User: Which surface of this bacterial transposase family protein does the nanobody cover?

Target: MTQQELFAAALGLVAPWKVVRIEFSAAEKRLDIHLDFDRGSLFPCPNCQALGKAYDTTDDCWRHLNFFQHAAFLHARVPRCDCQSCHTIRKVAVPWARPGSGFYPFV

Starting nanobody: EVQLQASGGGLVQAGGSLRLSCAASRSISNYPSQGWYRQAPGKQRELVASINNADDTYYPDSVKGRFAISRDNAENTVYLQMNSLKPEDTAVYYCNTLTYNGEKFWGQGTQVTVSS

Predicted structure:
């Protein structure tokens, strides 16, 4: 089992999401996990549930629960989808964070 | 995988109300959204309500203001409150949950019949 496979399993990732890079610093007490999605992926609109292609992406970072004594950060390019049924551009839902509940603030 | 069980359908007179329930076999809070769809004979299945994991709701114009979706994450249950029912609301109603990869898990349908 690779490090990437281990962290993908621990995060409960499903296709199209995967771990693509892990940066661990014992000196800085920091773990950075980089997530990405498979090329050509379709994403469901969370409102109308229709599948669509990415319109664009934005880079986001989340503070996750600590990995032992290390501060853990998740990084991803998060697609926005232009939903033809809802007539809105919305970020897709990600498996590792909930709006307002599963995202821990930096302090 | 999650198993879904829809219930609460029946016969009701126009102007009446029904509340549908959709019980999940496990937590649904980890999924992007849940939805209610309906299918009348000879028609395609259509979305009538959805609720996402940010608690935003969506309704098509045909039911907006009359239908309300809600979710109880502690009970793993999604509800559809249907008010001011019309004969054109007669259909088999289905609940689902959407996965992050775009798959949908469907419950079995429950018949709603609105008489004039």

Model: It covers a cysteine-rich stretch of the target from P44 to Q49, along with C86 and the segment from A93 to P99. All structures and binding effects here are computed, not measured. Numbering runs sequentially along each chain, without an antibody scheme. The starting nanobody is the first working design.

User: Binder S50 hydrogen-bonds to target N47's backbone, N52 meets P46 and N47, and L98 rests on P44 and Q49. How would S50R+N52D+L98F fare?

Model: Likely far worse than the working design. No reliable placement emerges. Arginine and phenylalanine may crowd a close fit, though no mutation can be singled out.

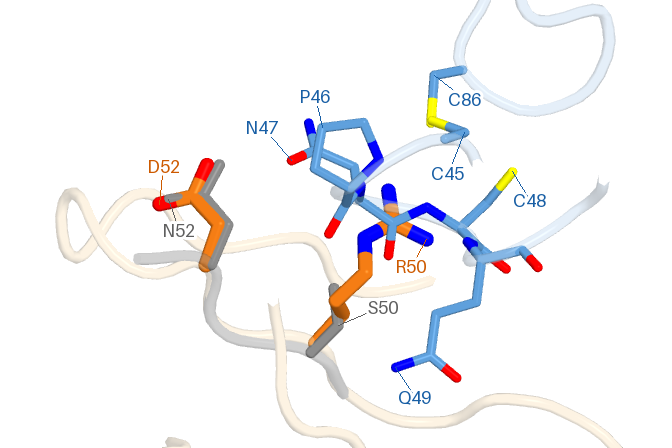
S50R+N52D on the earlier pose near target P46 and N47, with old side chains gray, new ones orange and target residues blue. Each close-up shows one of several predicted models, with close polar atoms joined by dashes; the text goes by what most predictions agree on, which may be fewer bonds.

User: Binder N30 hydrogen-bonds to target R98, D56 grazes R90, and N101 grazes A15 and P16. Is N30Y+D56Q+N101L likely to strengthen binding?

Model: No, it probably weakens it. Q56 bonds to target R90 and L101 leans on A15, but Y30 merely packs against R98. Binder S29 and N52 also lose hydrogen bonds, which may outweigh the gains.

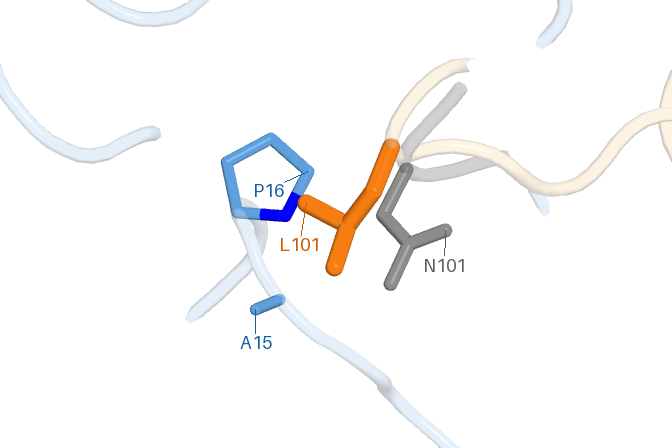
N101L beside target A15 and P16.

User: Binder P32 sits against target A93, with N30 and N101 as before. Where does N30D+P32Y+N101S stand?

Model: Far ahead in the predictions, so it becomes the working design. Y32, in CDR1, packs against target P44, P46 and A93 and hydrogen-bonds to the backbones of P44 and A93. D30 and S101 make only faint contact. Tyrosine plausibly drives the gain, since its ring suits prolines and its hydroxyl can reach backbone, but it is not tested alone.

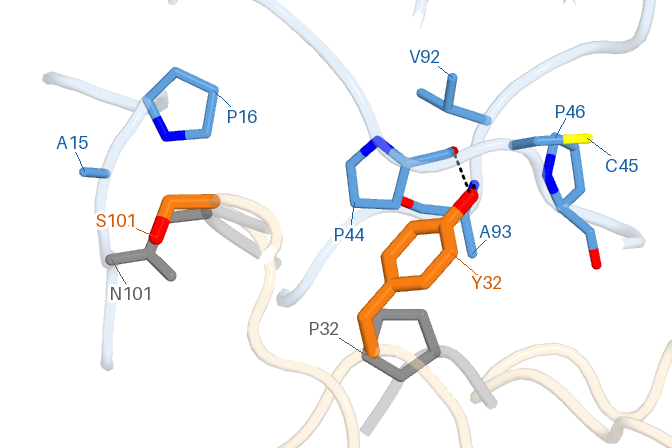
P32Y+N101S with target A15, P44, P46 and A93.

User: Binder Y32 holds those contacts, S101 brushes target A15 and L51, and G102 brushes P44 and L51. Any benefit from Y32A+S101N+G102A?

Model: None; it is a large predicted liability. A32 loses steady contact. N101 reaches target V14 and A102 reaches P44, apparently too little to replace the ring.

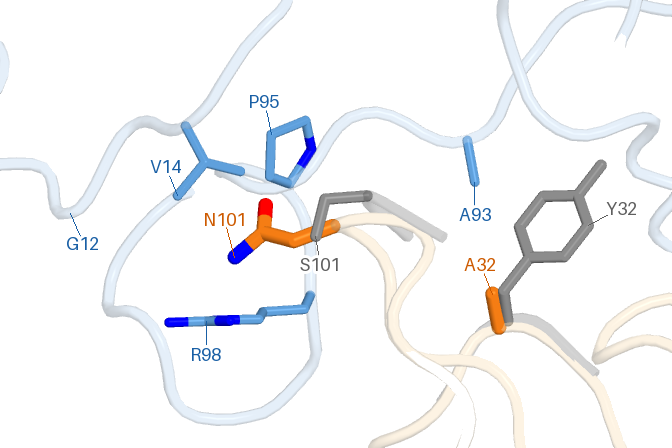
Y32A+S101N near target V14 and A93, with the old binder overlaid.

User: Binder G35 just reaches target Q49. Changing it alongside Y32 and G102, does Y32R+G35L+G102N retain less affinity?

Model: Yes, far less is predicted, with no dependable pose. Losing the ring could hurt, as could adding bulk where two glycines stood.

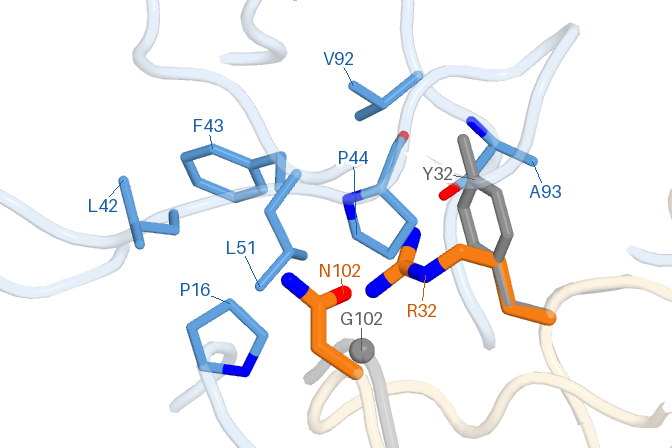
Y32R+G102N on the earlier pose near target P44, L51 and A93.

User: Binder Y100 lies on target V14, V94 and P95, while G102 skims P44 and K104 skims Q49. Which binds more tightly, Y100R+G102F+K104R or the working design?

Model: The working design, by prediction. R100 shifts to target A93 and A97's backbone, F102 packs against P16, F43 and P44, and R104 bonds to Q49. These additions may not repay the lost aromatic packing at 100 and binder Y32's lost bond to target A93.

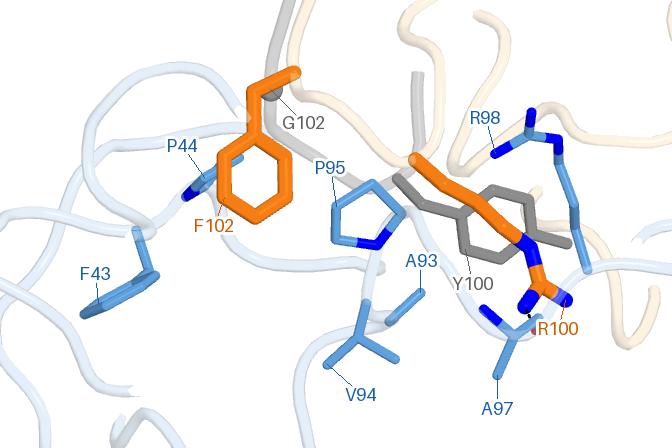
Y100R+G102F near target F43, P44 and A97, with the old binder overlaid.

User: Binder Q34 barely reaches target Q49, T99 barely reaches P44, and T57 has no steady partner. How would Q34L+T57S+T99D fare?

Model: Likely better, and it becomes the working design. The new residues remain just as peripheral, and binder Y32 stops packing on target P46, so the contacts don't explain the gain.

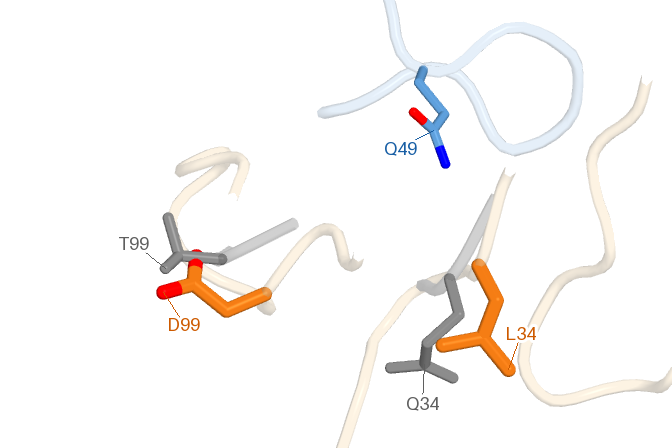
Q34L+T99D with target Q49.

User: Binder Y32 now packs on target P44 and A93 and bonds to P44's backbone. D56 forms a salt bridge with R90, and I28 has no partner. Is I28L+Y32F+D56N likely to strengthen binding?

Model: No, it probably weakens it greatly. F32 packs broadly, on target P44, C45, P46 and A93, but has no hydroxyl for the bond. Neutral N56 leaves R90, and L28 makes no steady contact. Either polar loss could be responsible.

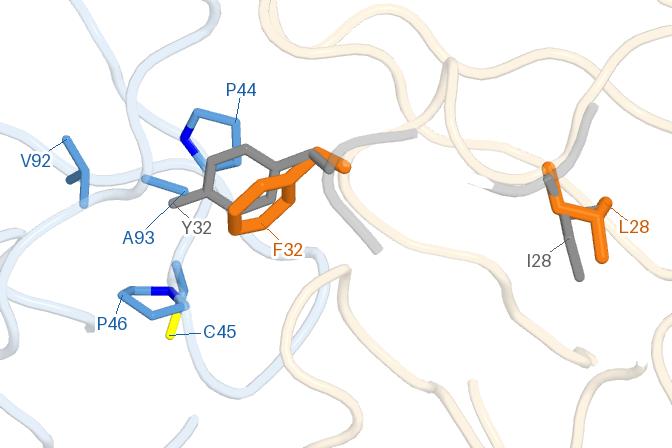
Y32F+I28L with target P44, C45, P46 and A93.

User: Binder N96 bonds to target Q49, Y100 now covers A93, V94 and P95, and Y32 holds P44. Where does Y32H+N96Q+Y100F stand?

Model: Far behind, as modelled. Q96 keeps its bond and F100 its packing, adding target R98. But H32 only rests on P44, the pose shifts, and binder S101 leaves target V14. Histidine may be too short to do tyrosine's job.

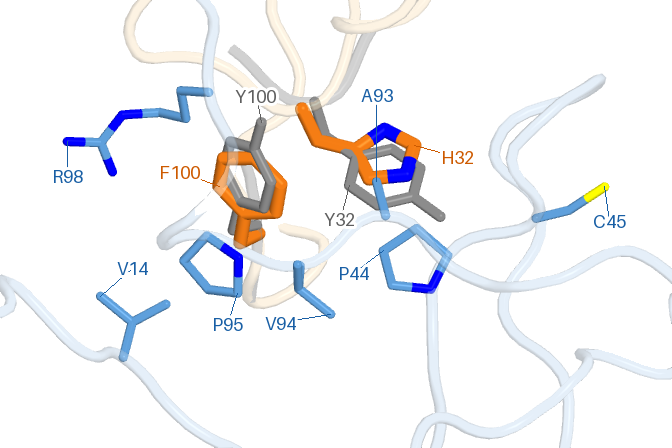
Y100F+Y32H with target P44, V94, P95 and R98.

User: Binder Y32 and N52 bond to the target backbone at P44 and P46 respectively, and N53 grazes P99. Any benefit from Y32M+N52I+N53I?

Model: None; a heavy loss is predicted, and the binder finds no convincing position. Nonpolar side chains are poor partners for backbone hydrogen bonds, which may be why.

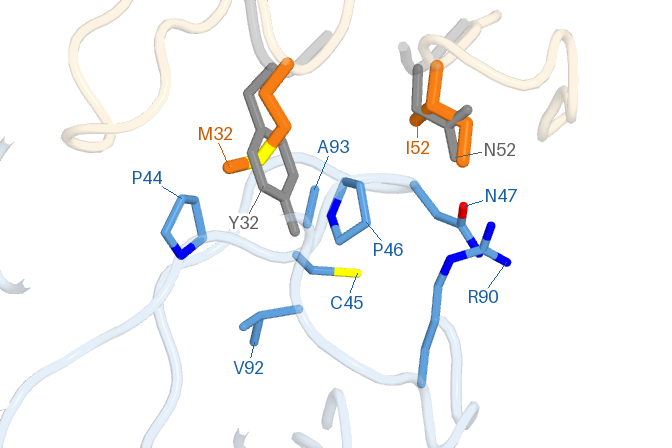
Y32M+N52I near target P44, P46 and N47.

User: Binder Y32 holds target P44, D56 pairs with R90, and Y100 covers A93 to P95. Does Y32R+D56I+Y100K retain less affinity?

Model: Yes, much less is expected. The binder docks differently, with R32 at target P46 and N47, while I56 and K100 lack steady partners. Removing both rings and the salt bridge probably undoes the original fit.

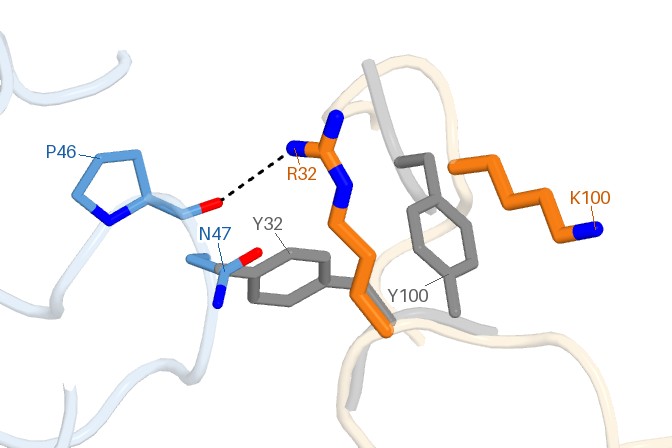
Y32R+Y100K near target P46 and N47, with the old binder overlaid.

User: Binder L34 grazes target Q49, and A54 and D55 have no steady contacts. Which binds more tightly, L34M+A54D+D55G or the working design?

Model: Neither; they look equivalent in the predictions, so the working design stays. M34 still grazes target Q49, D54 and G55 stay clear, and binder Y32 regains packing on target P46. These outlying positions seem tolerant.

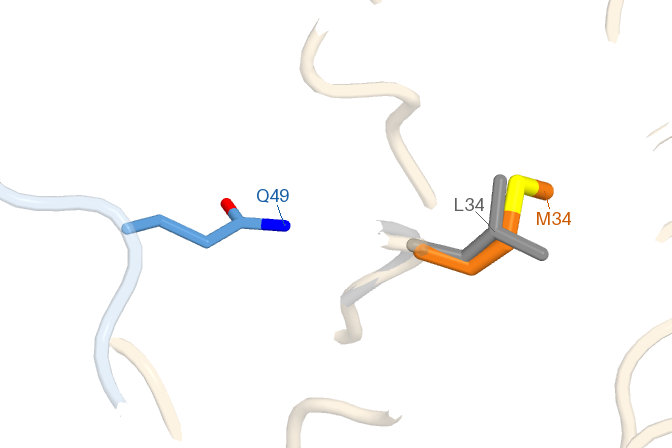
L34M beside target Q49.

User: Binder S33 bonds to target Q49, G35 lies near it, and N52 bonds to P46's backbone. How would S33N+G35A+N52D fare?

Model: Likely far worse, with no trustworthy pose. Larger residues may crowd target Q49, and aspartate lacks the amide that lets asparagine donate a bond to a backbone carbonyl.

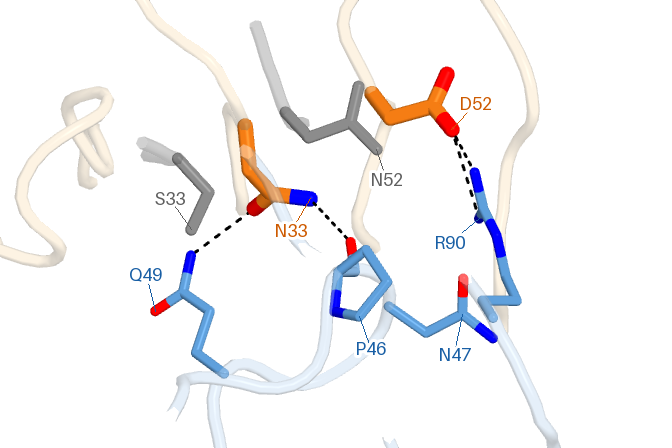
S33N+N52D near target P46, N47 and Q49.

User: Binder Y32 and L98 both lean on target P44, L98 also meets Q49, and A54 is free. Is Y32S+A54V+L98D likely to strengthen binding?

Model: No, it probably weakens it sharply, and the placement is uncertain. Serine lacks tyrosine's reach and aspartate replaces a greasy side chain, so target P44 presumably loses cover from both.

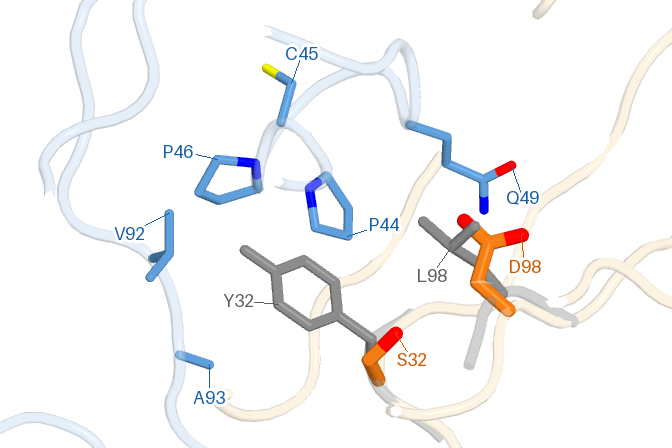
Y32S+L98D on the earlier pose near target P44 and Q49.

User: Binder Y58 lies against target N47, C48 and C86, Y100 against A93 to P95, and S101 against V14. Where does Y58F+Y100Q+S101A stand?

Model: Predicted far behind, without a settled pose, even though binder Y32 remains. Losing the ring at 100 is a plausible cause, but the hydroxyls at 58 and 101 go too.

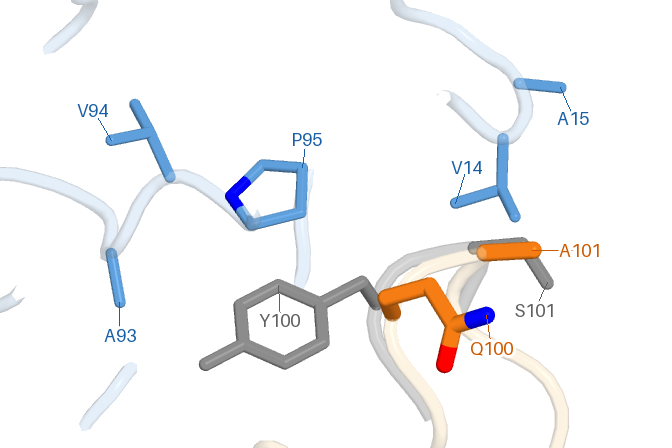
Y100Q+S101A on the earlier pose near target V14, V94 and P95.

User: With binder Y32 on target P44, Y100 on A93 to P95, and A54 free, is there any benefit from Y32R+A54S+Y100R?

Model: None; it is a major predicted liability. In a different pose, R32 bonds to target N47 but sits near R90, a like charge. S54 and R100 make no lasting contact. Arginines seem poorly matched to the nonpolar patches the tyrosines covered.

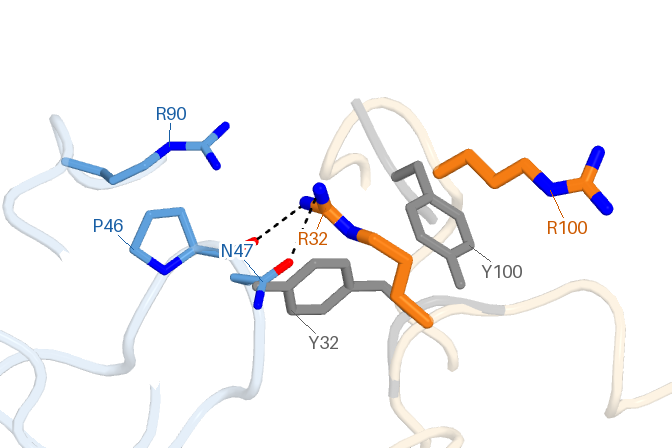
Y32R+Y100R near target P46, N47 and R90, with the old binder overlaid.

User: Starting from the same two tyrosines, plus binder S101 on target V14, does Y32E+Y100R+S101D retain less affinity?

Model: Yes, far less by prediction, and no credible pose appears. All three mutations bring charge to mostly nonpolar surface, where shedding water is probably costly.

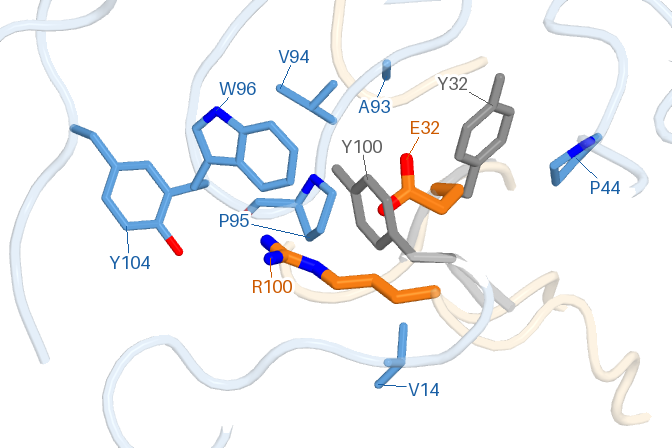
Y100R+Y32E on the earlier pose near target P44, A93 and P95.

User: Binder Y32 and N52 bond to the target backbone, and Y100 covers A93 to P95. Which binds more tightly, Y32L+N52L+Y100W or the working design?

Model: The working design, by a wide predicted margin. W100 keeps the packing and adds target R98, while L32 touches P44 and L52 touches P46. Both backbone bonds vanish, suggesting that nonpolar contact alone is insufficient there.

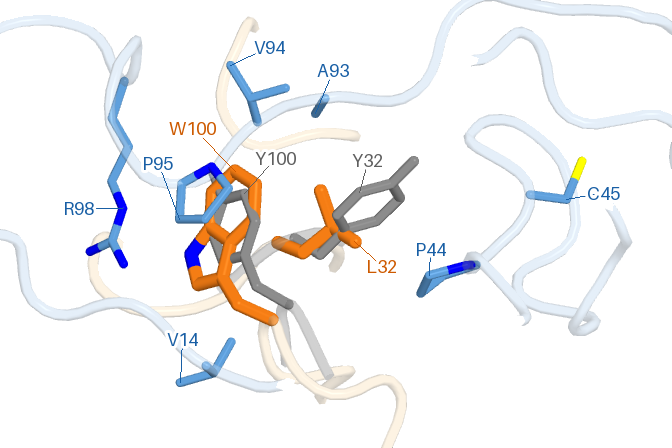
Y100W+Y32L with target P44, V94, P95 and R98.

User: Which design comes out best overall?

Model: The one carrying N30D+P32Y+N101S and Q34L+T57S+T99D. It is predicted to bind far better than the start, with moderate confidence in its interface.

Final nanobody: EVQLQASGGGLVQAGGSLRLSCAASRSISDYYSLGWYRQAPGKQRELVASINNADDSYYPDSVKGRFAISRDNAENTVYLQMNSLKPEDTAVYYCNTLDYSGEKFWGQGTQVTVSS

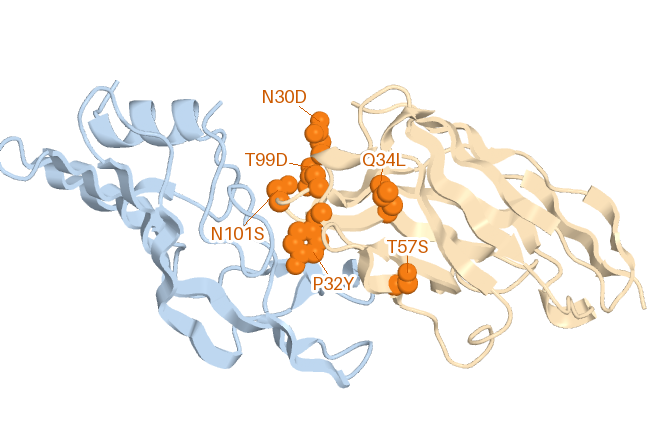
The final complex, with the target pale blue, the binder pale orange and side chains changed from the start as orange spheres.

User: What does this target want from a binder?

Model: The predictions favor rings on its nonpolar patches and well-placed hydrogen bonds to its backbone. The strongest case is tyrosine at binder 32, packing on target P44 and A93 and bonding to P44's backbone. Every design replacing it falls far behind, although mutations always come in groups, so individual roles are inferred.

The favored binder also keeps Y100 over target A93 to P95, L98 against P44, and Y58 and L47 around C48. Small polar S50 and N52 bond to the target backbone at N47 and P46. Binder S33, Y37 and N96 hydrogen-bond to target Q49, and acidic D56 pairs with target R90.

The predictions discourage charge at binder 32 or 100, nonpolar or acidic replacements at 52, added bulk at 33, 35 or 50, and trading hydrogen bonds for more packing. Binder 34, 54 and 55 appear to leave the most room for variation.